# Reading a minibinder interface on ribosomal protein uL13

The surface this binder covers on large ribosomal subunit protein uL13, from Thermoprotei, is mostly helical, with hydrophobic side chains lying among arginines and bordered by loops. The binder is a 64-residue miniprotein with four helices. Every structure and outcome here is a computational prediction, and none comes from an experiment.

Target sequence: MSQADVVIIDATNQILGRMCSKVVNLLKEGKKVYIVNAEKAVISGPKARVVEGYKLLFTVGTLFNPYKQGIRRPRSPINIVKRTIRGMLPKTPKGLRMLKNVKVYIGVPKELEGKQTLRFEDADVKRLKGKYITVEELAKEMGWNAYVKPAK

Starting binder: MSFSELLAYITDPAAMLYFAIEIASERGGSEEELREIRRALEENSDRFSEDELNAMRDRLRELQ

The two are predicted to dock like this:
Amino acid sequence: MSQADVVIIDATNQILGRMCSKVVNLLKEGKKVYIVNAEKAVISGPKARVVEGYKLLFTVGTLFNPYKQGIRRPRSPINIVKRTIRGMLPKTPKGLRMLKNVKVYIGVPKELEGKQTLRFEDADVKRLKGKYITVEELAKEMGWNAYVKPAK
Amino acid sequence: MSFSELLAYITDPAAMLYFAIEIASERGGSEEELREIRRALEENSDRFSEDELNAMRDRLRELQ
């Protein structure tokens, strides 16, 4: 678990797309990657536009399958991050094996507490010039928090 | 509002575009869906590095 073949990424204040691209490079090198604090990653853009874009992808859109399979389940921060990574990987057996080498967590699991984490400087939220929201905020807007359903 | 137009409002659209590619991949993207994703990529191409463009183009090509 503590060998150089394992990398633990702290997603806090990491730009989602940039961070996931870096993770994919690590997966291509044969690394196992743990992503902690996934809910604290950020997505650039004004909240309303980001939420509208992701809801279009999950709900009903002229671009995608009219069946609403993915929109009947709340999309957790884990799912959002993992699907972004999956989209960057080829749809081959090799790509699927790489996907199995990434594990995504909300917060920091007990097993990984106290272990050294990495952050990517070129993915830091300080690189953004404008507004952003966290992955957690996005997930909640899409219904992830099943205990509290926001009014329409 | 089209997907391409929504991306224009996003400061860093890479995550959303890769997510769209994944959704299309999971559901078996129609020619129309793939065309719209590709249009969004190309209409916003100045917002991505050459490496990102090529990677996204490769992922889309794999779906056809």

Each step changes the parent, meaning the best design so far, and is judged against it. Changes always refer to the binder, and the residues they contact belong to the target.

## Step 1: T11E

Binder T11, in the loop after helix 1, only grazes target S44 and G45. Does predicted binding survive T11E intact?

Result: Yes, and it improves greatly. E11 lies against target L128 and K129 and hydrogen bonds to the backbone of K129 and G130. The longer side chain probably helps by reaching a loop that threonine misses. This variant becomes the parent.

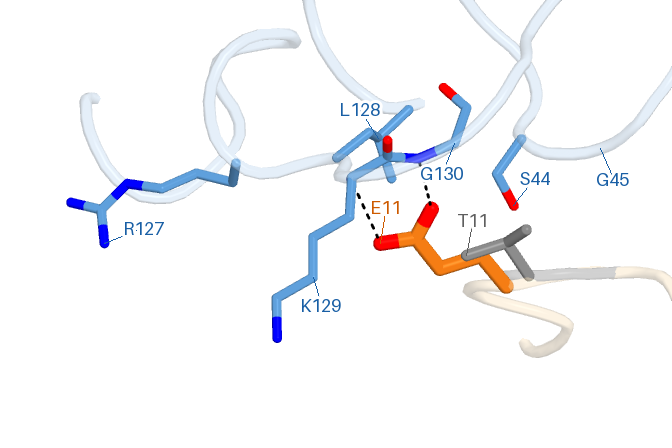
T11E near target S44, G45 and R127 to G130, with the old side chain gray, the new one orange and target residues blue. Dashes in these pictures mark polar contacts in a single prediction; the text goes by what most predictions agree on, which may be fewer bonds.

## Step 2: E11T+E62R+L63I

Binder E11 holds the target's L128 to G130 loop. In helix 4, E62 meets target P90 and the K91 backbone, while L63 brushes K91. Is the E11T+E62R+L63I variant predicted to be a poorer binder than the parent?

Result: Yes, far poorer, with no reliable placement on the target. Undoing step 1 is a likely cause, and an arginine near target K91 may add repulsion. The parent stays.

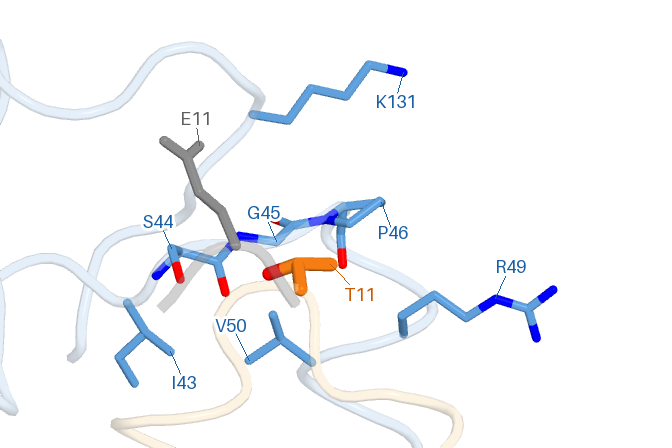
E11T, laid onto the parent's pose, near target S44, G45, P46 and R49.

## Step 3: I10R+A15M+E26M

Binder loop residue I10 rests on target R49 and V50. In helix 2, A15 touches target L16 and E26 forms a salt bridge with R83. Does I10R+A15M+E26M reduce the predicted affinity?

Result: Yes, sharply, and the variant is dropped. Its position on the target is uncertain, so new contacts cannot be read. Repulsion from target R49, crowding at L16 and the missing salt bridge are all plausible causes.

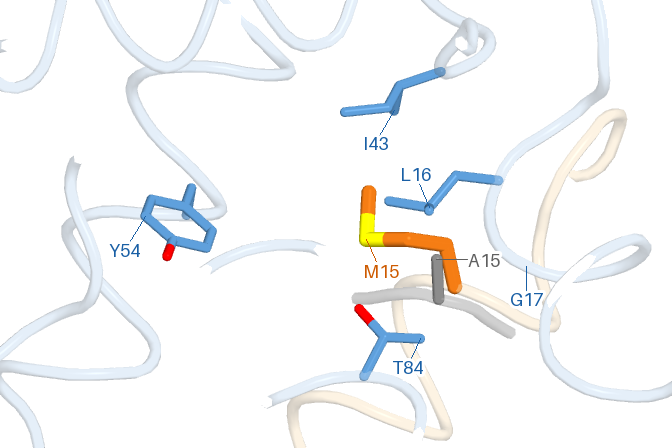
A15M near target L16, G17, Y54 and T84.

## Step 4: Y18S+E22D+R27L

Along binder helix 2, Y18 covers target G87 and M88, E22 forms salt bridges with R83 and R86, and R27 hydrogen bonds to the G61 backbone. Does modelled binding come through Y18S+E22D+R27L intact?

Result: No, it weakens, so the parent stays. D22 keeps its salt bridges, S18 touches target T84 and M88 and bonds to the T84 backbone, and L27 just skims F64. Losing the aromatic ring or the arginine's hydrogen bond may matter, but neither is tested alone.

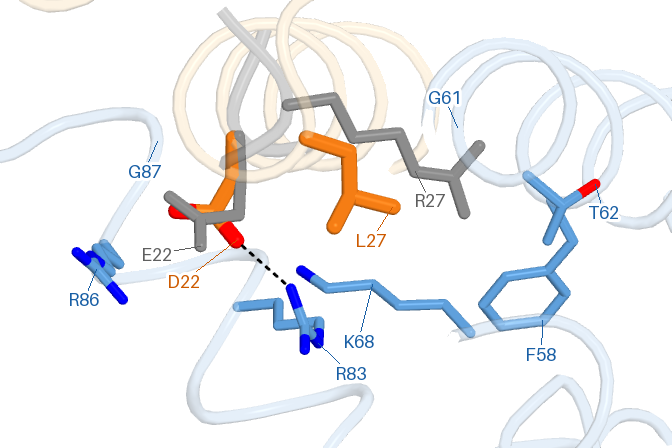
E22D and R27L near target G61, K68, R83 and R86.

## Step 5: A15M+M16N+E26D

Also in helix 2, binder A15 meets target L16, M16 lies over G53 and Y54, and E26 pairs with R83. Is A15M+M16N+E26D expected to make a poorer binder?

Result: Yes, a much poorer one, with no dependable bound structure, and it is discarded. Polar asparagine may suit the G53 and Y54 surface badly, and aspartate may fall short of R83. A15M recurs from step 3, which makes it suspect without proving it harmful.

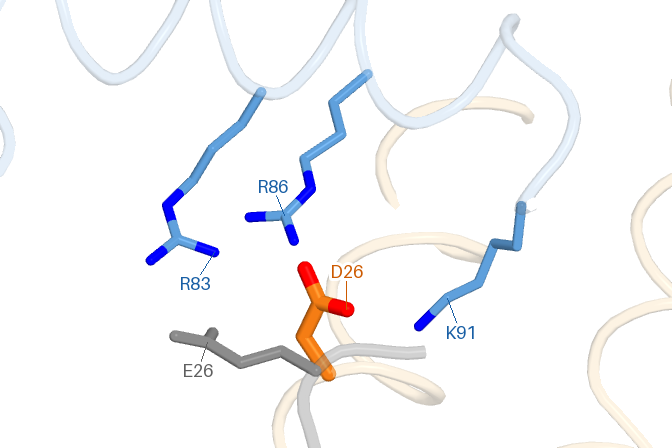
E26D, laid onto the parent's pose, near target R83, R86 and K91.

## Step 6: M16I+E22S+R59L

Binder M16 covers target G53 and Y54, and E22 pairs with R83 and R86. R59, in helix 4, lies along target L89 and P90. Does M16I+E22S+R59L lower the computed affinity?

Result: Yes, it lowers it, and the parent stays. I16 adds target L57 and L59 shifts to M88. S22 hydrogen bonds to the R83 backbone but cannot form salt bridges, and binder I10 leaves target R49 and V50. The lost charge pairing is one possible cause among several.

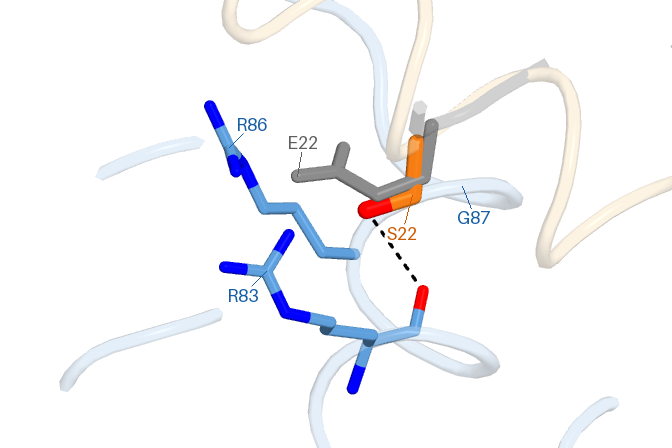
E22S near target R83, R86 and G87.

## Step 7: E26Q

Binder E26 forms a salt bridge with target R83, and glutamine offers nearly the same shape without the charge. Does predicted binding survive E26Q intact?

Result: No, it weakens. Q26 still hydrogen bonds to R83, which suggests that the negative charge itself matters here. The parent keeps E26.

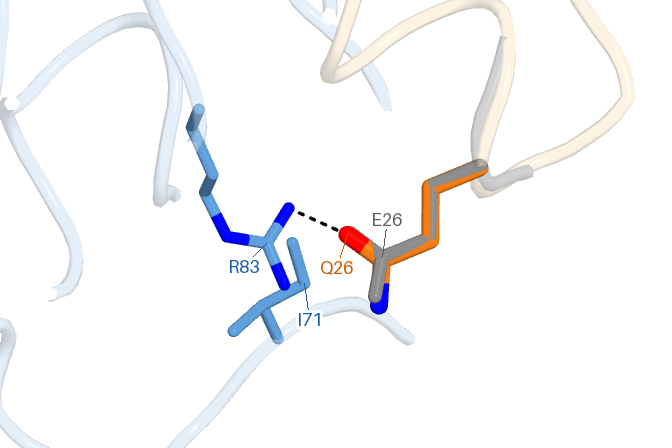
E26Q near target I71 and R83.

## Step 8: M16F

Binder M16 lies across target G53 and Y54, where glycine leaves the helix surface open. Is the M16F variant modelled as a poorer binder?

Result: Yes, by a wide margin. F16 keeps those neighbors and adds target L57, but binder I10 loses R49 and V50, and helix 1 rearranges its contacts. I10 also lets go in the M16I variant, so rigid or branched side chains may fit less well than flexible methionine. M16 stays.

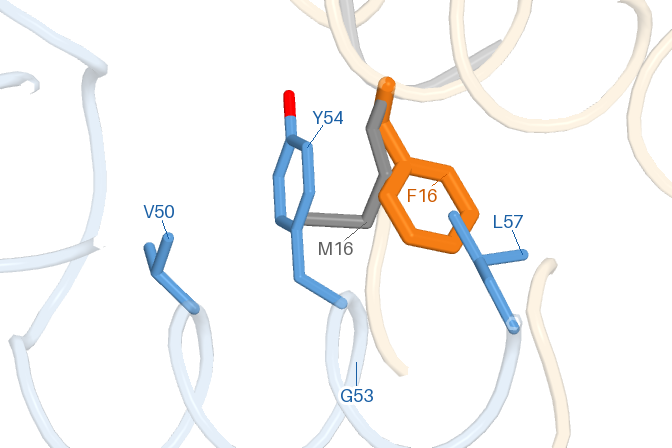
M16F near target V50, G53, Y54 and L57.

## Step 9: E36M

Binder E36, in helix 3, has no consistent partner on the target. Does E36M reduce the expected affinity?

Result: No, it raises it. M36 settles against target L56 and V60, and binder F3 also reaches L56. Methionine probably buries a hydrophobic patch that a carboxylate cannot use. This variant becomes the parent.

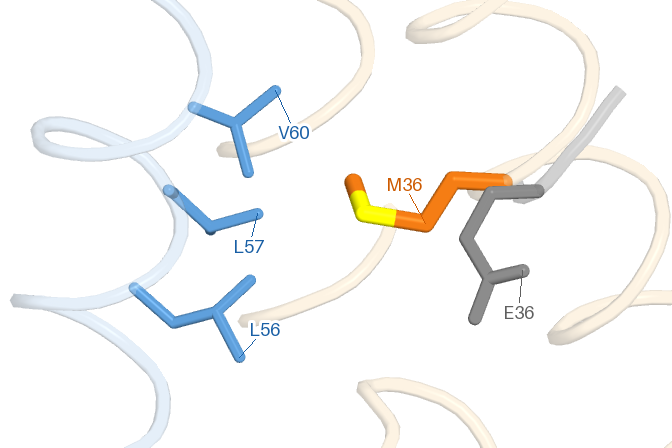
E36M near target L56, L57 and V60.

## Step 10: L6I+E22D+A55T

Binder L6, in helix 1, touches target R49 and E52. E22 pairs with target R83 and R86, and A55, in helix 4, makes no lasting contact. Does computed binding survive L6I+E22D+A55T intact?

Result: Yes, and it improves, so all these changes pass into the new parent. I6 sits on target E52 and G53, D22 retains its salt bridges, and T55 brushes M88. Binder R59 gains a hydrogen bond to the M88 backbone. No change can take the credit alone, and E22D also appears in the weaker variant of step 4.

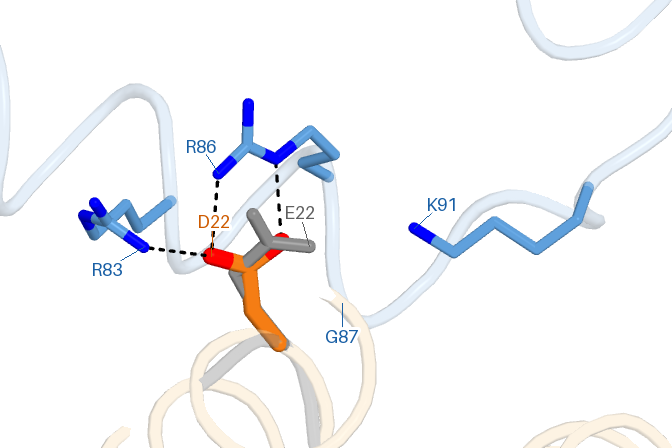
E22D near target R83, R86, G87 and K91.

## Step 11: R59K

Binder R59 stretches along target M88, L89 and P90 and hydrogen bonds to the M88 backbone. Is the R59K variant predicted to be a poorer binder?

Result: Yes, it is poorer. K59 bonds to the backbone of target G87 and L89 and touches G87 and M88, but leaves P90. Since the charge is unchanged, arginine's reach and flat guanidinium group probably matter. R59 stays.

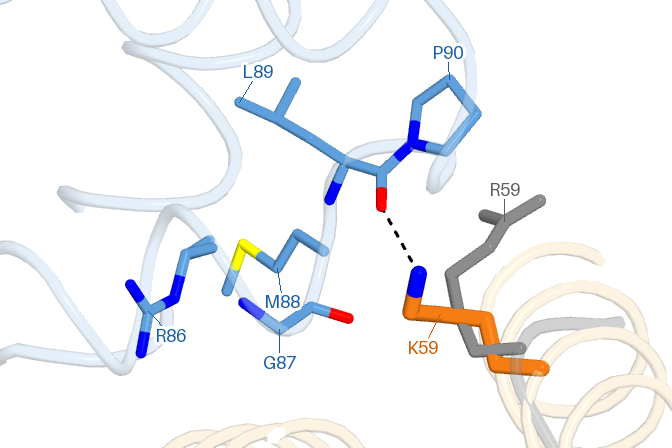
R59K near target G87, M88, L89 and P90.

## Step 12: F19T

Binder F19, in helix 2, sits among target Y54, F58, I80 and R83. Does F19T reduce the modelled affinity?

Result: No, it leaves it about as is. T19 touches target Y54 and L57, and binder I23 picks up L57. The contacts do not explain why so large a ring can be spared. With no gain, the parent keeps F19.

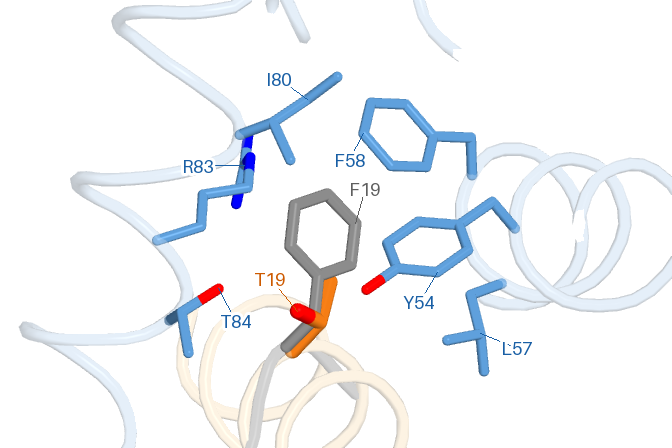
F19T near target Y54, L57, F58, I80 and R83.

## Step 13: E32K

Binder E32, in helix 3, leans on target F64. Does predicted binding survive the charge reversal E32K?

Result: Yes, essentially intact. K32 leans on F64 too, so the contact probably uses the side chain's carbon stem more than its charged tip. The parent is unchanged.

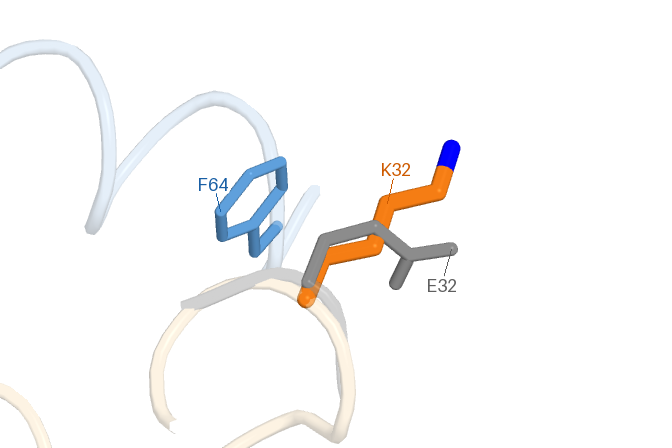
E32K beside target F64.

## Step 14: E11T+E26A+R59L

Binder E11 bonds to the backbone of target K129 and G130, E26 pairs with R83, and R59 runs along M88 to P90. Is E11T+E26A+R59L expected to give a poorer binder?

Result: Yes, a far poorer one, and the parent stays. T11 is back to grazing target S44 and G45, A26 hardly reaches R83 and R86, and L59 touches only M88. Steps 1, 7 and 11 suggest that each position matters, though their shares of this loss are unknown.

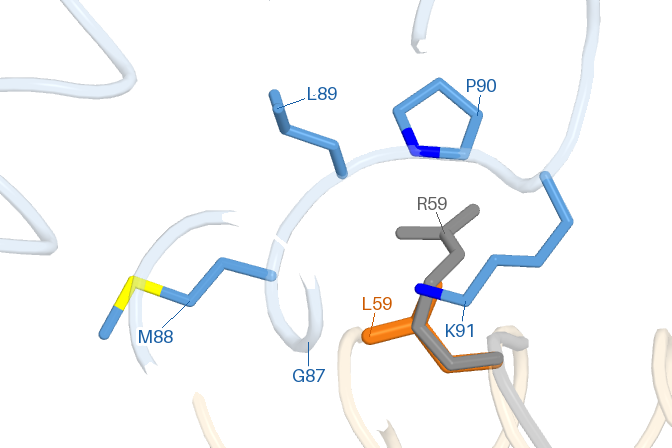
R59L near target M88, L89, P90 and K91.

## Step 15: E33D

Binder E33, in helix 3, rests on target V60 and F64. Does E33D lower the predicted affinity?

Result: No, it stays about level. The shorter D33 only skims V60, while binder R27 gains a hydrogen bond to that residue's backbone. The lost packing may be minor or compensated. The parent keeps E33.

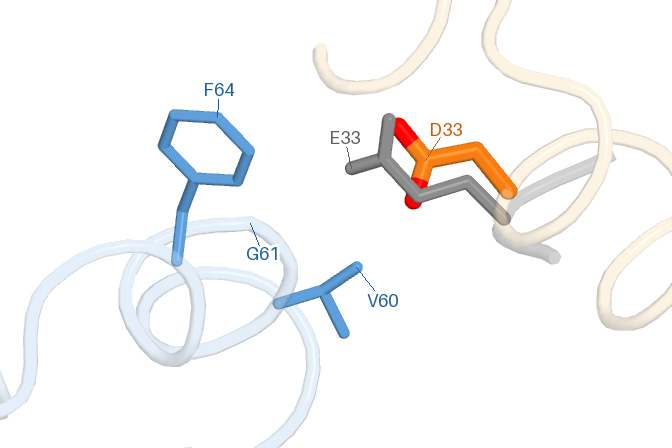
E33D near target V60, G61 and F64.

## Step 16: I6Y+D12S+M36K

Binder I6 touches target E52 and G53, and M36 covers L56 and V60. Binder loop residue D12 forms a salt bridge with target R18 and a backbone hydrogen bond to S44. Does modelled binding survive I6Y+D12S+M36K intact?

Result: No, it weakens greatly, and the parent stays. Y6 adds target R49, but S12 keeps only the backbone bond and K36 finds no stable partner. Giving up both the salt bridge and the hydrophobic patch is a likely explanation, although Y6 may contribute.

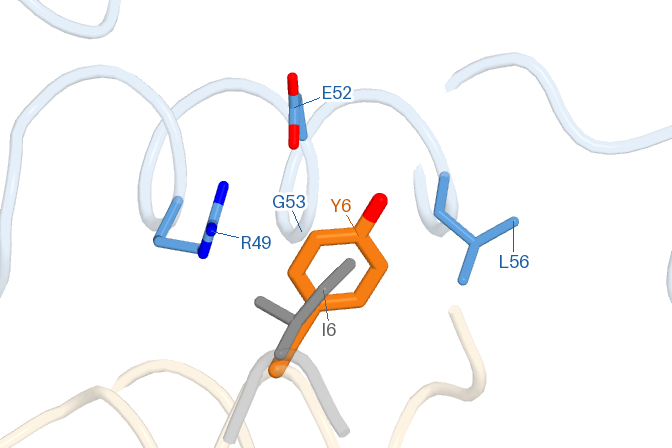
I6Y near target R49, E52, G53 and L56.

## What this target wants

The best design is the one from step 10. It carries L6I+T11E+E22D+E36M+A55T and is predicted to bind far better than the start, with a confidently modelled interface.

Final binder: MSFSEILAYIEDPAAMLYFAIDIASERGGSEEELRMIRRALEENSDRFSEDELNTMRDRLRELQ

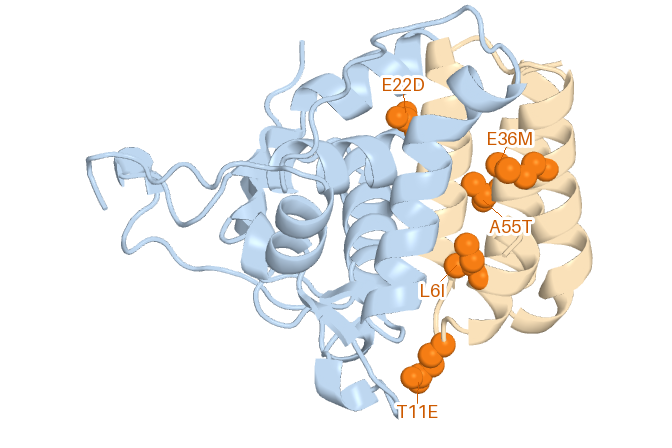
The whole final complex, with the target pale blue, the binder pale orange and side chains that differ from the start as orange spheres.

The predictions favor acidic side chains that reach specific partners. Binder E11 bonds to the backbone of target K129 and G130 and gives the largest gain, while E26 needs its charge against R83. An acid at binder position 22, facing target R83 and R86, and binder D12, facing R18, also look useful, though neither is tested alone.

Between these polar contacts, the predictions favor flexible hydrophobic side chains: binder M16 over target G53 and Y54, and M36 on L56 and V60. Along target M88 to P90, they prefer arginine to lysine at binder position 59. Binder positions 19, 32 and 33 each tolerate the one change tried.

The predictions argue against removing the acids, placing phenylalanine at binder position 16 or putting a charge at 36. More tentatively, they favor keeping binder A15 small and I10 hydrophobic, against target R49 and V50.